The binder covers a mostly helical face of its target, an HTH marR-type domain-containing protein from Actinomycetes. This surface mixes charged side chains, most of them acidic, with nonpolar ones, and it extends onto neighbouring loops.

Target sequence: MTNPTETELDFVDEVAVFFADEGMPLISGRVIGWLLISDPPEQSAADLARVLEVSRSSISSSAKLLTPSGLVESVRKRGQRQEYLRIGADGWSRMLANRYAKTTAFRQIVERGLSVLGESSTGRRDRLENVAELYAFLEVELPAMWDRWGQWQASRRP

Starting binder, an 88-residue minibinder: MSLLFRLVKKKLKLFYRLIKYIRKEGDKGLLKRARRKLRKWYRAAKKALEKKGDPDSKEIAEYLKDQYDELNKLIDKVFEEFEEKKKR

The two are predicted to dock like this:
């Protein structure tokens, strides 16, 4: 087991501040930052607690926050009871896709709002219509974008 | 503005942002680590600027010292806030 360098911890802090701007607790962003550069890629709760100088319970709380999005995954190695955390193989793509998946649900809410207002309320409809137009565009473009990403990756792999 | 000045400003900005979020979360342990990192970085940056010794480096060193003092005042204030909450 090796201690992180000061420059590695600076990177971890930079990642943490980036995600804190998004509303994430600092410790969870630090977990992401370390898992992005750790060797081995998977780290136990004990490893993370030692490196980040926090409690195992803080790591457990972070894991509960980070695993539902698919960005971080929990794995157990065969013959071991110890849980390890790592960045999922497609974790960044899955996390981003999940973030945008709710656009469809919100568009459905917008459509119900337009039904509530009815046709006679043209001026009151404008803001909802603008949102509906954007989300309709995104419903077409986001799946196409993810398909293009997948094709781009396949073309770069031997 | 010189590249070195931009790098010093960027690092100082990171410290201010880090302390902002530590203050919001109330994490005294992280605040202690942030002060330790600030002191270590300041000493290294000051030494490097003194080694260069040109007029631009002197200007950067004065700015660095002023900002280091301001950051320490901020950290002291945040520690005081943590102690006041603890007494309630």
């Amino acid at each position: 087991m090796t201690n992180p360098t000061e420059t590695e911890l600076d990177f971890v802090d930079e990642v943490a501040v980036f995600f804190a701007d998004e509303g994430m607790p600092l410790i969870s962003g630090r977990v992401i930052g370390w898992l992005l550069i750790s060797d081995p890629p998977e780290q136990s709760a004990a490893d993370l607690a030692r490196v980040l100088e926090v409690s195992r319970s803080s790591i457990s709380s972070s894991a509960k926050l980070l695993t539902p999005s698919g960005l971080v995954e929990s794995v157990r190695k065969r013959g071991q009871r110890q849980e390890y955390l790592r960045i999922g193989a497609d974790g960044w793509s899955r996390m981003l896709a999940n973030r945008y998946a709710k656009t469809t649900a919100f568009r459905q809410i917008v459509e119900r709002g337009l039904s509530v207002l009815g046709e006679s309320s043209t001026g009151r409809r404008d803001r909802l219509e603008n949102v509906a137009e954007l989300y309709a565009f995104l419903e077409v473009e986001l799946p196409a974008m993810w398909d293009r990403w997948g094709q781009w990756q396949a073309s770069r792999r031997p | 503005m010189s590249l070195l000045f931009r790098l010093v400003k960027k690092k100082l900005k990171l410290f201010y942002r880090l302390i902002k979020y530590i203050r919001k979360e109330g994490d005294k342990g992280l605040l202690k680590r942030a002060r330790r990192k600030l002191r270590k970085w300041y000493r290294a940056a000051k030494k490097a600027l003194e080694k260069k010794g040109d007029p631009d480096s002197k200007e950067i060193a004065e700015y660095l010292k002023d900002q280091y003092d301001e950051l320490n005042k901020l950290i002291d204030k945040v520690f005081e806030e943590f102690e006041e909450k603890k007494k309630r």

Every structure and effect described here comes from computation, and none is measured in the laboratory. Each variant adds mutations to the baseline, meaning the best binder so far, and is compared with it.

Problem: What do R17Y+K40R, in the binder's first and second helices respectively, do to the starting design?

Solution: The predicted effect is strongly negative. In the baseline, binder Arg17 lies against target Val17 and forms a salt bridge with target Asp21, while binder Lys40 pairs with target Glu6. The variant has no reliable placement on the target. A rigid, uncharged ring may be a poor substitute for Arg17, but either mutation could be responsible.

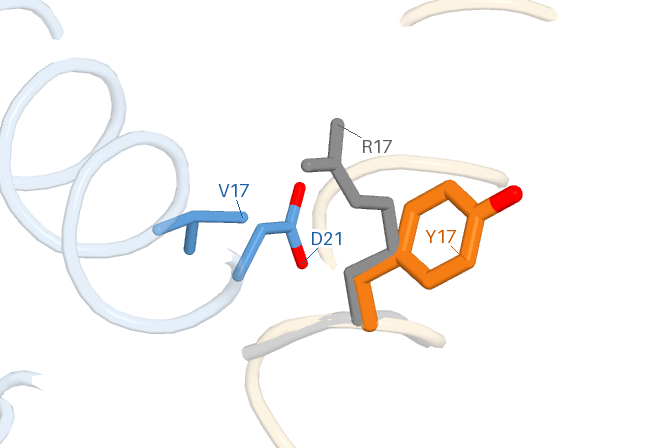
R17Y is overlaid on the baseline's pose near target Val17 and Asp21, with the old side chain gray, the new one orange and target residues blue. Throughout, dashed lines are the polar contacts of just the one model drawn; the text goes by what most predictions agree on, which may be fewer bonds.

Problem: How does L18N, in the first helix, fare?

Solution: By the model, this variant is less likely to bind. Binder Leu18 rests against target Val17 and Leu26, and with asparagine there the complex becomes uncertain. A short polar amide probably cannot cover these nonpolar side chains as leucine does.

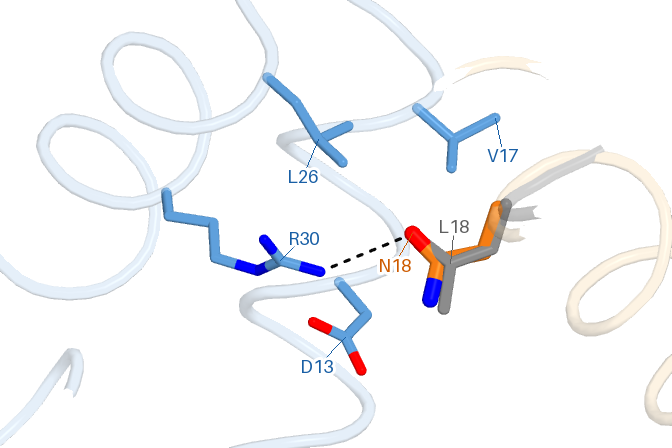
L18N is shown with target Asp13, Val17, Leu26 and Arg30.

Problem: What follows from K11P, earlier in the same helix?

Solution: The predicted effect is negative. Binder Lys11 forms a salt bridge with target Asp10, and the proline variant finds no dependable position. Proline removes the positive charge and lacks the backbone NH that a helix uses for hydrogen bonding, so either loss may matter.

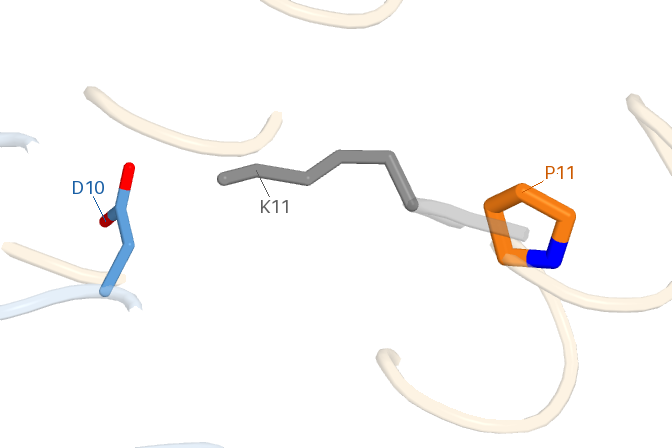
K11P is shown beside target Asp10.

Problem: What happens with L14A+K40Y?

Solution: The model makes this variant much less likely to bind. Binder Leu14 touches target Val17 and binder Lys40 pairs with target Glu6, but no clear arrangement emerges once both are replaced. Alanine offers less nonpolar surface and tyrosine cannot form the salt bridge. Both are plausible costs, and this pair cannot separate them.

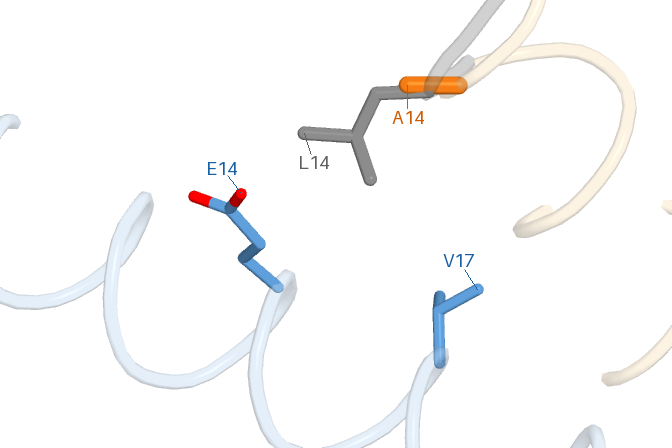
L14A appears with target Glu14 and Val17.

Problem: How does L18F+R33L, which alters the first and second helices, compare with the start?

Solution: The predicted effect is positive, and this variant becomes the baseline. Where binder Leu18 touches target Val17 and Leu26, Phe18 lies against target Leu26 and Arg30. Binder Arg33 has a salt bridge to target Glu53 and a hydrogen bond to its backbone, but it also sits near the positive target Arg30. Leu33 keeps only the packing against Glu53.

Elsewhere, binder Lys10 gains a salt bridge with target Glu14, and binder Leu14 reaches target Asp13. Binder Lys37 loses its pairing with target Asp10 and comes close to target Arg30. Relief of repulsion at position 33 may contribute, though neither mutation can be credited alone.

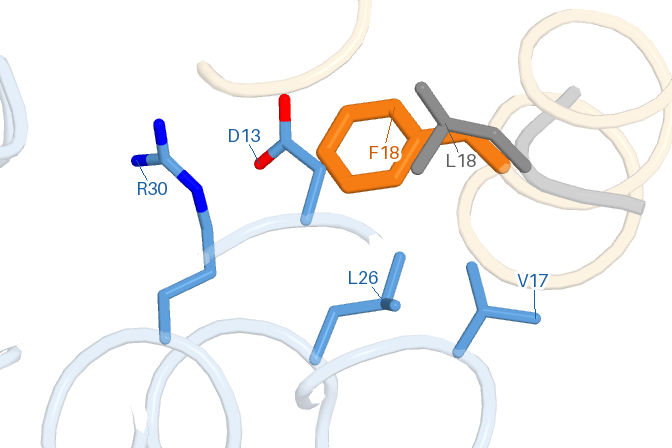
L18F is shown among target Asp13, Val17, Leu26 and Arg30.

Problem: What is the effect of L14K+F18M, about a helical turn apart?

Solution: It is predicted to be strongly negative. Binder Leu14 fits against target Asp13, Glu14 and Val17, and binder Phe18 against target Leu26 and Arg30. The variant cannot be placed with confidence. Despite the acids nearby, position 14 may need nonpolar bulk more than a positive charge, although the methionine could share the blame.

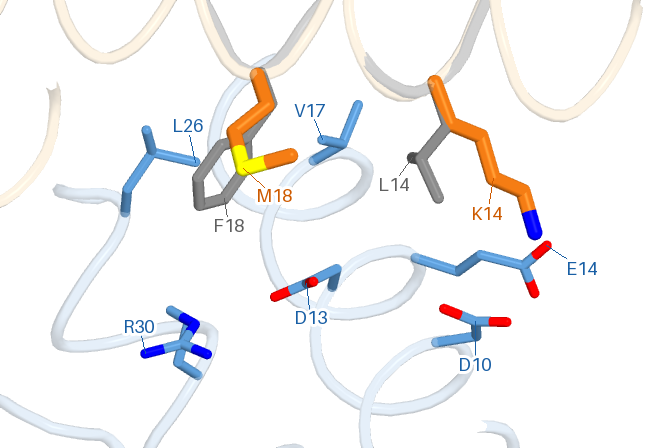
L14K+F18M is overlaid on the baseline's pose, with target Asp10, Asp13, Glu14, Val17, Leu26 and Arg30.

Problem: What does E25A do, late in the first helix?

Solution: It leaves the design less likely to bind, by the model. Binder Glu25 lies against Pro25 and Leu26 of the target and hydrogen bonds to the Leu26 backbone. Ala25 keeps no lasting contact with the target, presumably because a methyl group has little reach and cannot accept a hydrogen bond.

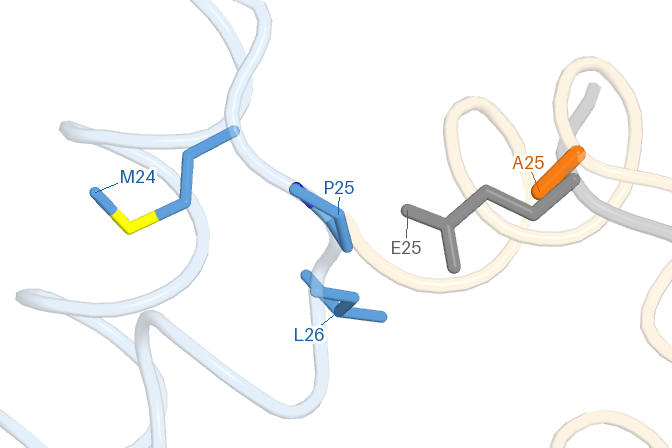
E25A is shown with target Met24, Pro25 and Leu26.

Problem: How does E25N fare at the same position?

Solution: The predicted effect is strongly negative. The baseline's hydrogen bond from binder Glu25 to the target backbone gives way to a complex with no well-defined geometry. Asparagine can form hydrogen bonds, but it is shorter and neutral, which suggests that reach or charge matters here. The contacts do not explain why it does worse than alanine.

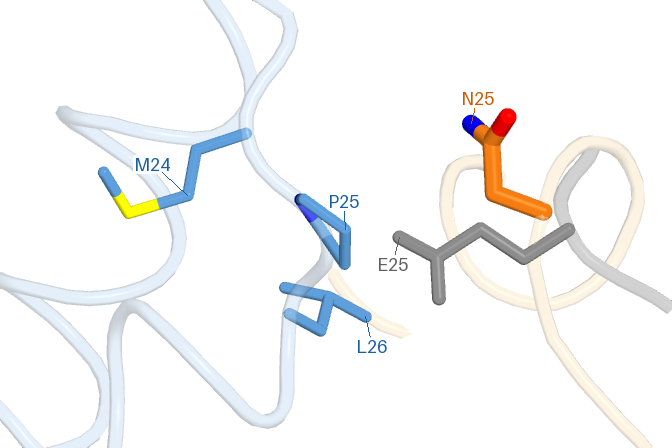
E25N is overlaid on the baseline's pose beside target Met24, Pro25 and Leu26.

Problem: What comes of F18Y+L33F?

Solution: Binding becomes much less likely, according to the model. Binder Phe18 contacts target Leu26 and Arg30, and binder Leu33 contacts target Glu53, whereas the variant has no trustworthy fit. Burying a hydroxyl at position 18 or accommodating a ring at position 33 could each be costly.

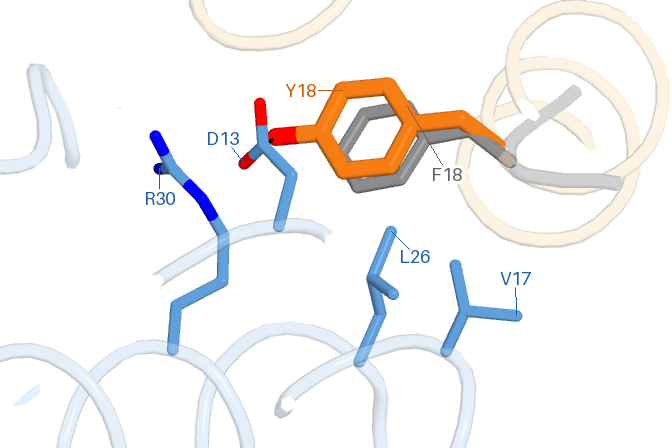
F18Y appears with target Asp13, Val17, Leu26 and Arg30.

Problem: What does F18I do on its own?

Solution: The predicted effect is positive, so Ile18 joins Leu33 in the baseline. The phenylalanine ring leans on target Leu26 and Arg30, while the isoleucine settles against target Asp13. A compact, branched side chain may let the helices fit together more comfortably, though the contacts alone do not establish why.

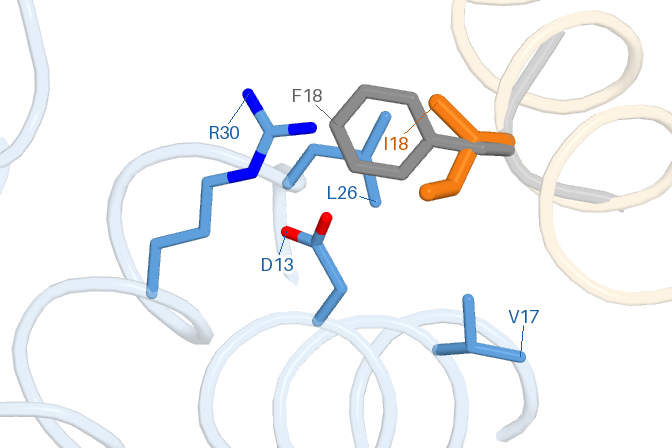
F18I is shown among target Asp13, Val17, Leu26 and Arg30.

Problem: How does the design respond to K10H+K37R, in the first and second helices?

Solution: By the model it is more likely to bind, and both mutations are carried forward. Binder Lys10 has a salt bridge with target Glu14, which His10 replaces with a hydrogen bond and packing against the same residue. Binder Lys37 pairs with target Asp13, whereas Arg37 pairs with target Glu53 and remains near the like charge of target Arg30. The gain could come from the histidine ring's fit, the arginine's new partner or both.

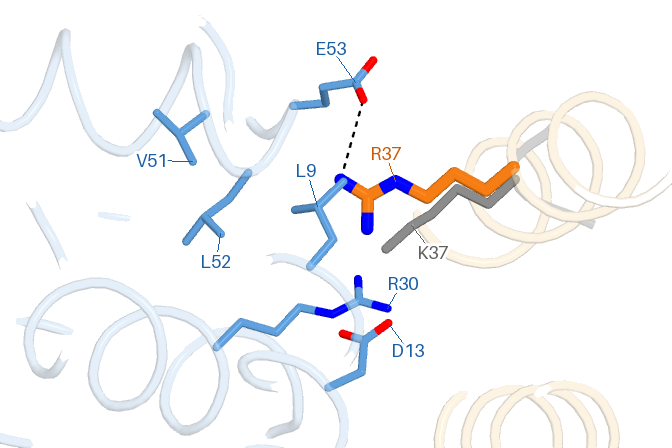
K37R is shown with target Leu9, Asp13, Arg30, Val51, Leu52 and Glu53.

Problem: What about R17K+K65E, in the first and third helices?

Solution: The predicted effect is about neutral, and the baseline stands. Binder Lys17 retains the arginine's contact with target Val17 but loses its salt bridge to target Asp21. Binder position 65 has no persistent target contact with either side chain. The salt bridge therefore seems dispensable when a long, flexible, positive residue still covers Val17.

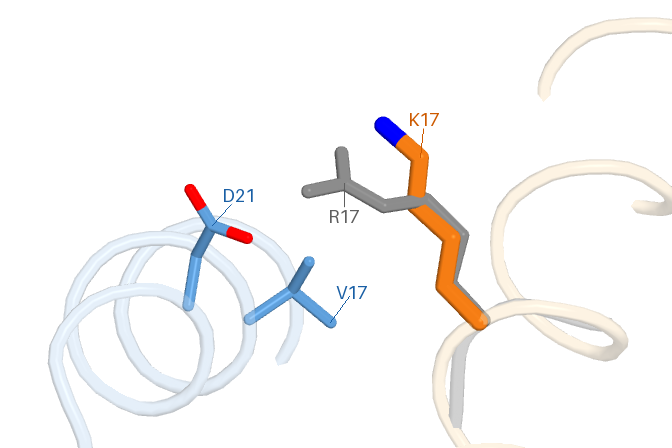
R17K appears beside target Val17 and Asp21.

Problem: What does D27L do in the loop after the binder's first helix?

Solution: The variant is about as likely to bind as the baseline, by the model, and is not kept. Binder Asp27 only grazes target Ile27, while Leu27 packs against target Leu26 and Ile27. Binder Tyr21 and Glu25 gain packing with target Leu26, and binder Leu30 with target Val54, as binder Arg37 moves clear of target Arg30. However, packing is lost between binder Tyr21 and target Asp21, and between binder Ile22 and target Leu26. These gains and losses may cancel.

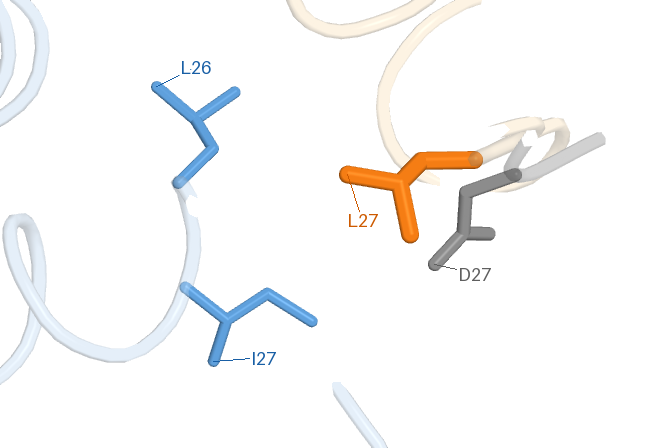
D27L is shown with target Leu26 and Ile27.

Problem: How does H10R compare with the baseline?

Solution: The prediction is essentially unchanged, so His10 stays. Binder Arg10 forms a salt bridge with target Glu14 in place of the histidine's hydrogen bond and packing. Either way of engaging this glutamate appears to serve about equally.

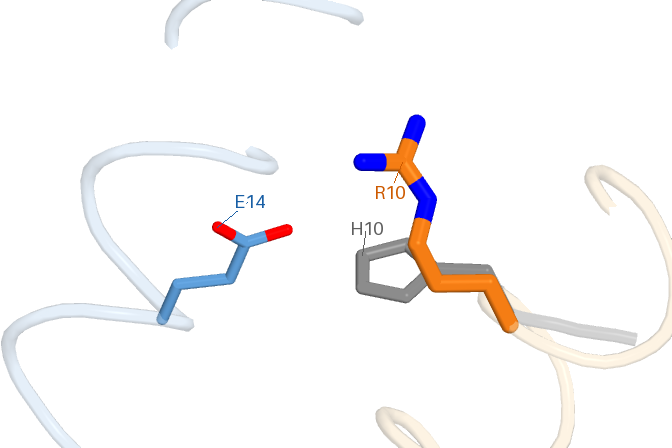
H10R is shown beside target Glu14.

Problem: What results from I18M+K40R?

Solution: The predicted effect is negative. Binder Met18 touches target Asp13, Val17 and Leu26, just as Ile18 does in this baseline, and binder Arg40 preserves the lysine's salt bridge with target Glu6. Binder Arg37 switches from target Glu53 to Glu6, while binder Tyr21 and Glu25 gain packing with target Leu26. Methionine's flexibility or the arginine's change of partner might be the cost, but such similar contacts leave the cause open.

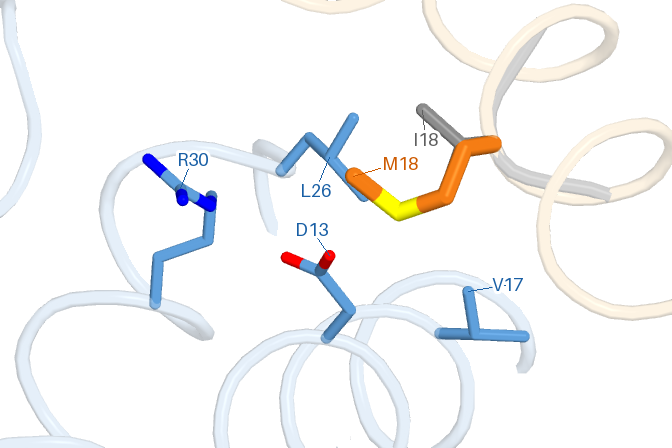
I18M appears with target Asp13, Val17, Leu26 and Arg30.

Problem: What is the effect of E25I?

Solution: The design is much less likely to bind, by the model. Binder Glu25 rests on target Pro25 and hydrogen bonds to the backbone of target Leu26, and with isoleucine no convincing complex forms. Nonpolar bulk apparently cannot replace the carboxylate, in line with the losses for alanine and asparagine.

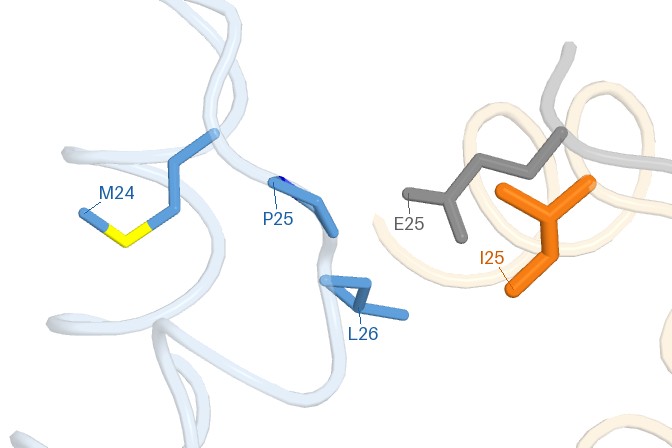
E25I is shown with target Met24, Pro25 and Leu26.

Problem: How does I18Y+E25Y fare?

Solution: The predicted effect is strongly negative. The mutations replace both binder Ile18, which fits against target Asp13, Val17 and Leu26, and binder Glu25, which holds the target backbone. The variant's position on the target is unresolved. Tyrosine may crowd the first site and fail to mimic glutamate at the second, but their shares are unknown.

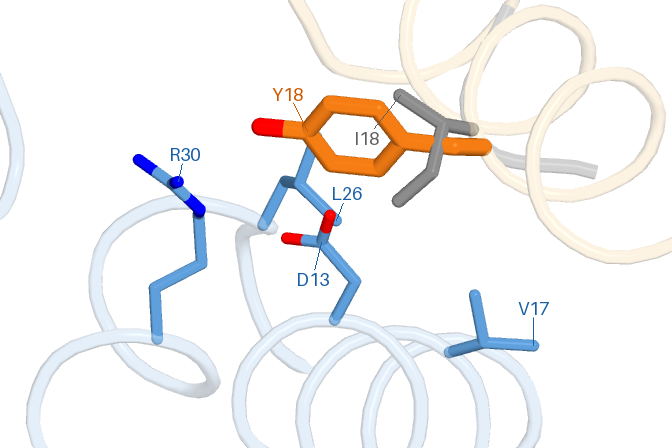
I18Y is shown among target Asp13, Val17, Leu26 and Arg30.

Problem: What happens with K11R?

Solution: The predicted effect is roughly neutral, and Lys11 remains. Binder Arg11 keeps the packing and salt bridge with target Asp10 and also pairs with target Glu6. Meanwhile binder Arg37 loses its salt bridge to target Glu53, which may offset the addition.

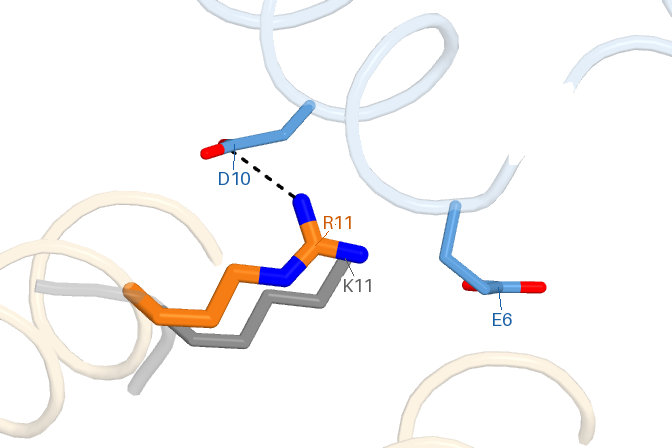
K11R appears beside target Glu6 and Asp10.

The best design overall carries K10H+L18I+R33L+K37R. By the model it is much more likely to bind than the start, and its interface is predicted with confidence.

Final sequence: MSLLFRLVKHKLKLFYRIIKYIRKEGDKGLLKLARRRLRKWYRAAKKALEKKGDPDSKEIAEYLKDQYDELNKLIDKVFEEFEEKKKR

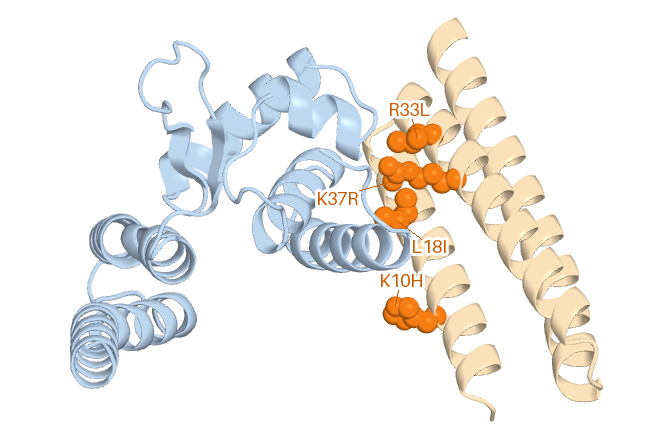
The whole final complex is shown with the target pale blue, the binder pale orange and the side chains that differ from the start as orange spheres.

Against this target, the predictions favor a first helix with a nonpolar centre: binder Leu14 and Ile18 cover target Val17 and its neighbours, and Ile18 and Ile22 meet target Leu26. At position 18, compact isoleucine is preferred to phenylalanine. The clearest preference is for binder Glu25, which hydrogen bonds to the backbone of target Leu26 and outperforms every replacement tried.

Around this centre, polar and positive side chains meet the target's acids. Binder His10 engages target Glu14, binder Lys11 engages target Asp10, and arginine does about as well at either position. Binder Arg17 and Tyr21 meet target Asp21, although lysine appears acceptable at 17. On the second helix, binder Leu30 covers target Ile27, binder Leu33, Arg36 and Arg37 gather around target Glu53, and binder Lys40 pairs with target Glu6.

The predictions argue against proline at binder position 11, asparagine at 18 and giving up Glu25. Alanine or lysine at 14, methionine at 18, phenylalanine at 33, arginine at 40 and tyrosine at 17, 18 or 40 also warrant caution, though each is seen only alongside another mutation. Added contacts at the rim bring no predicted gain in the variants where they displace existing ones.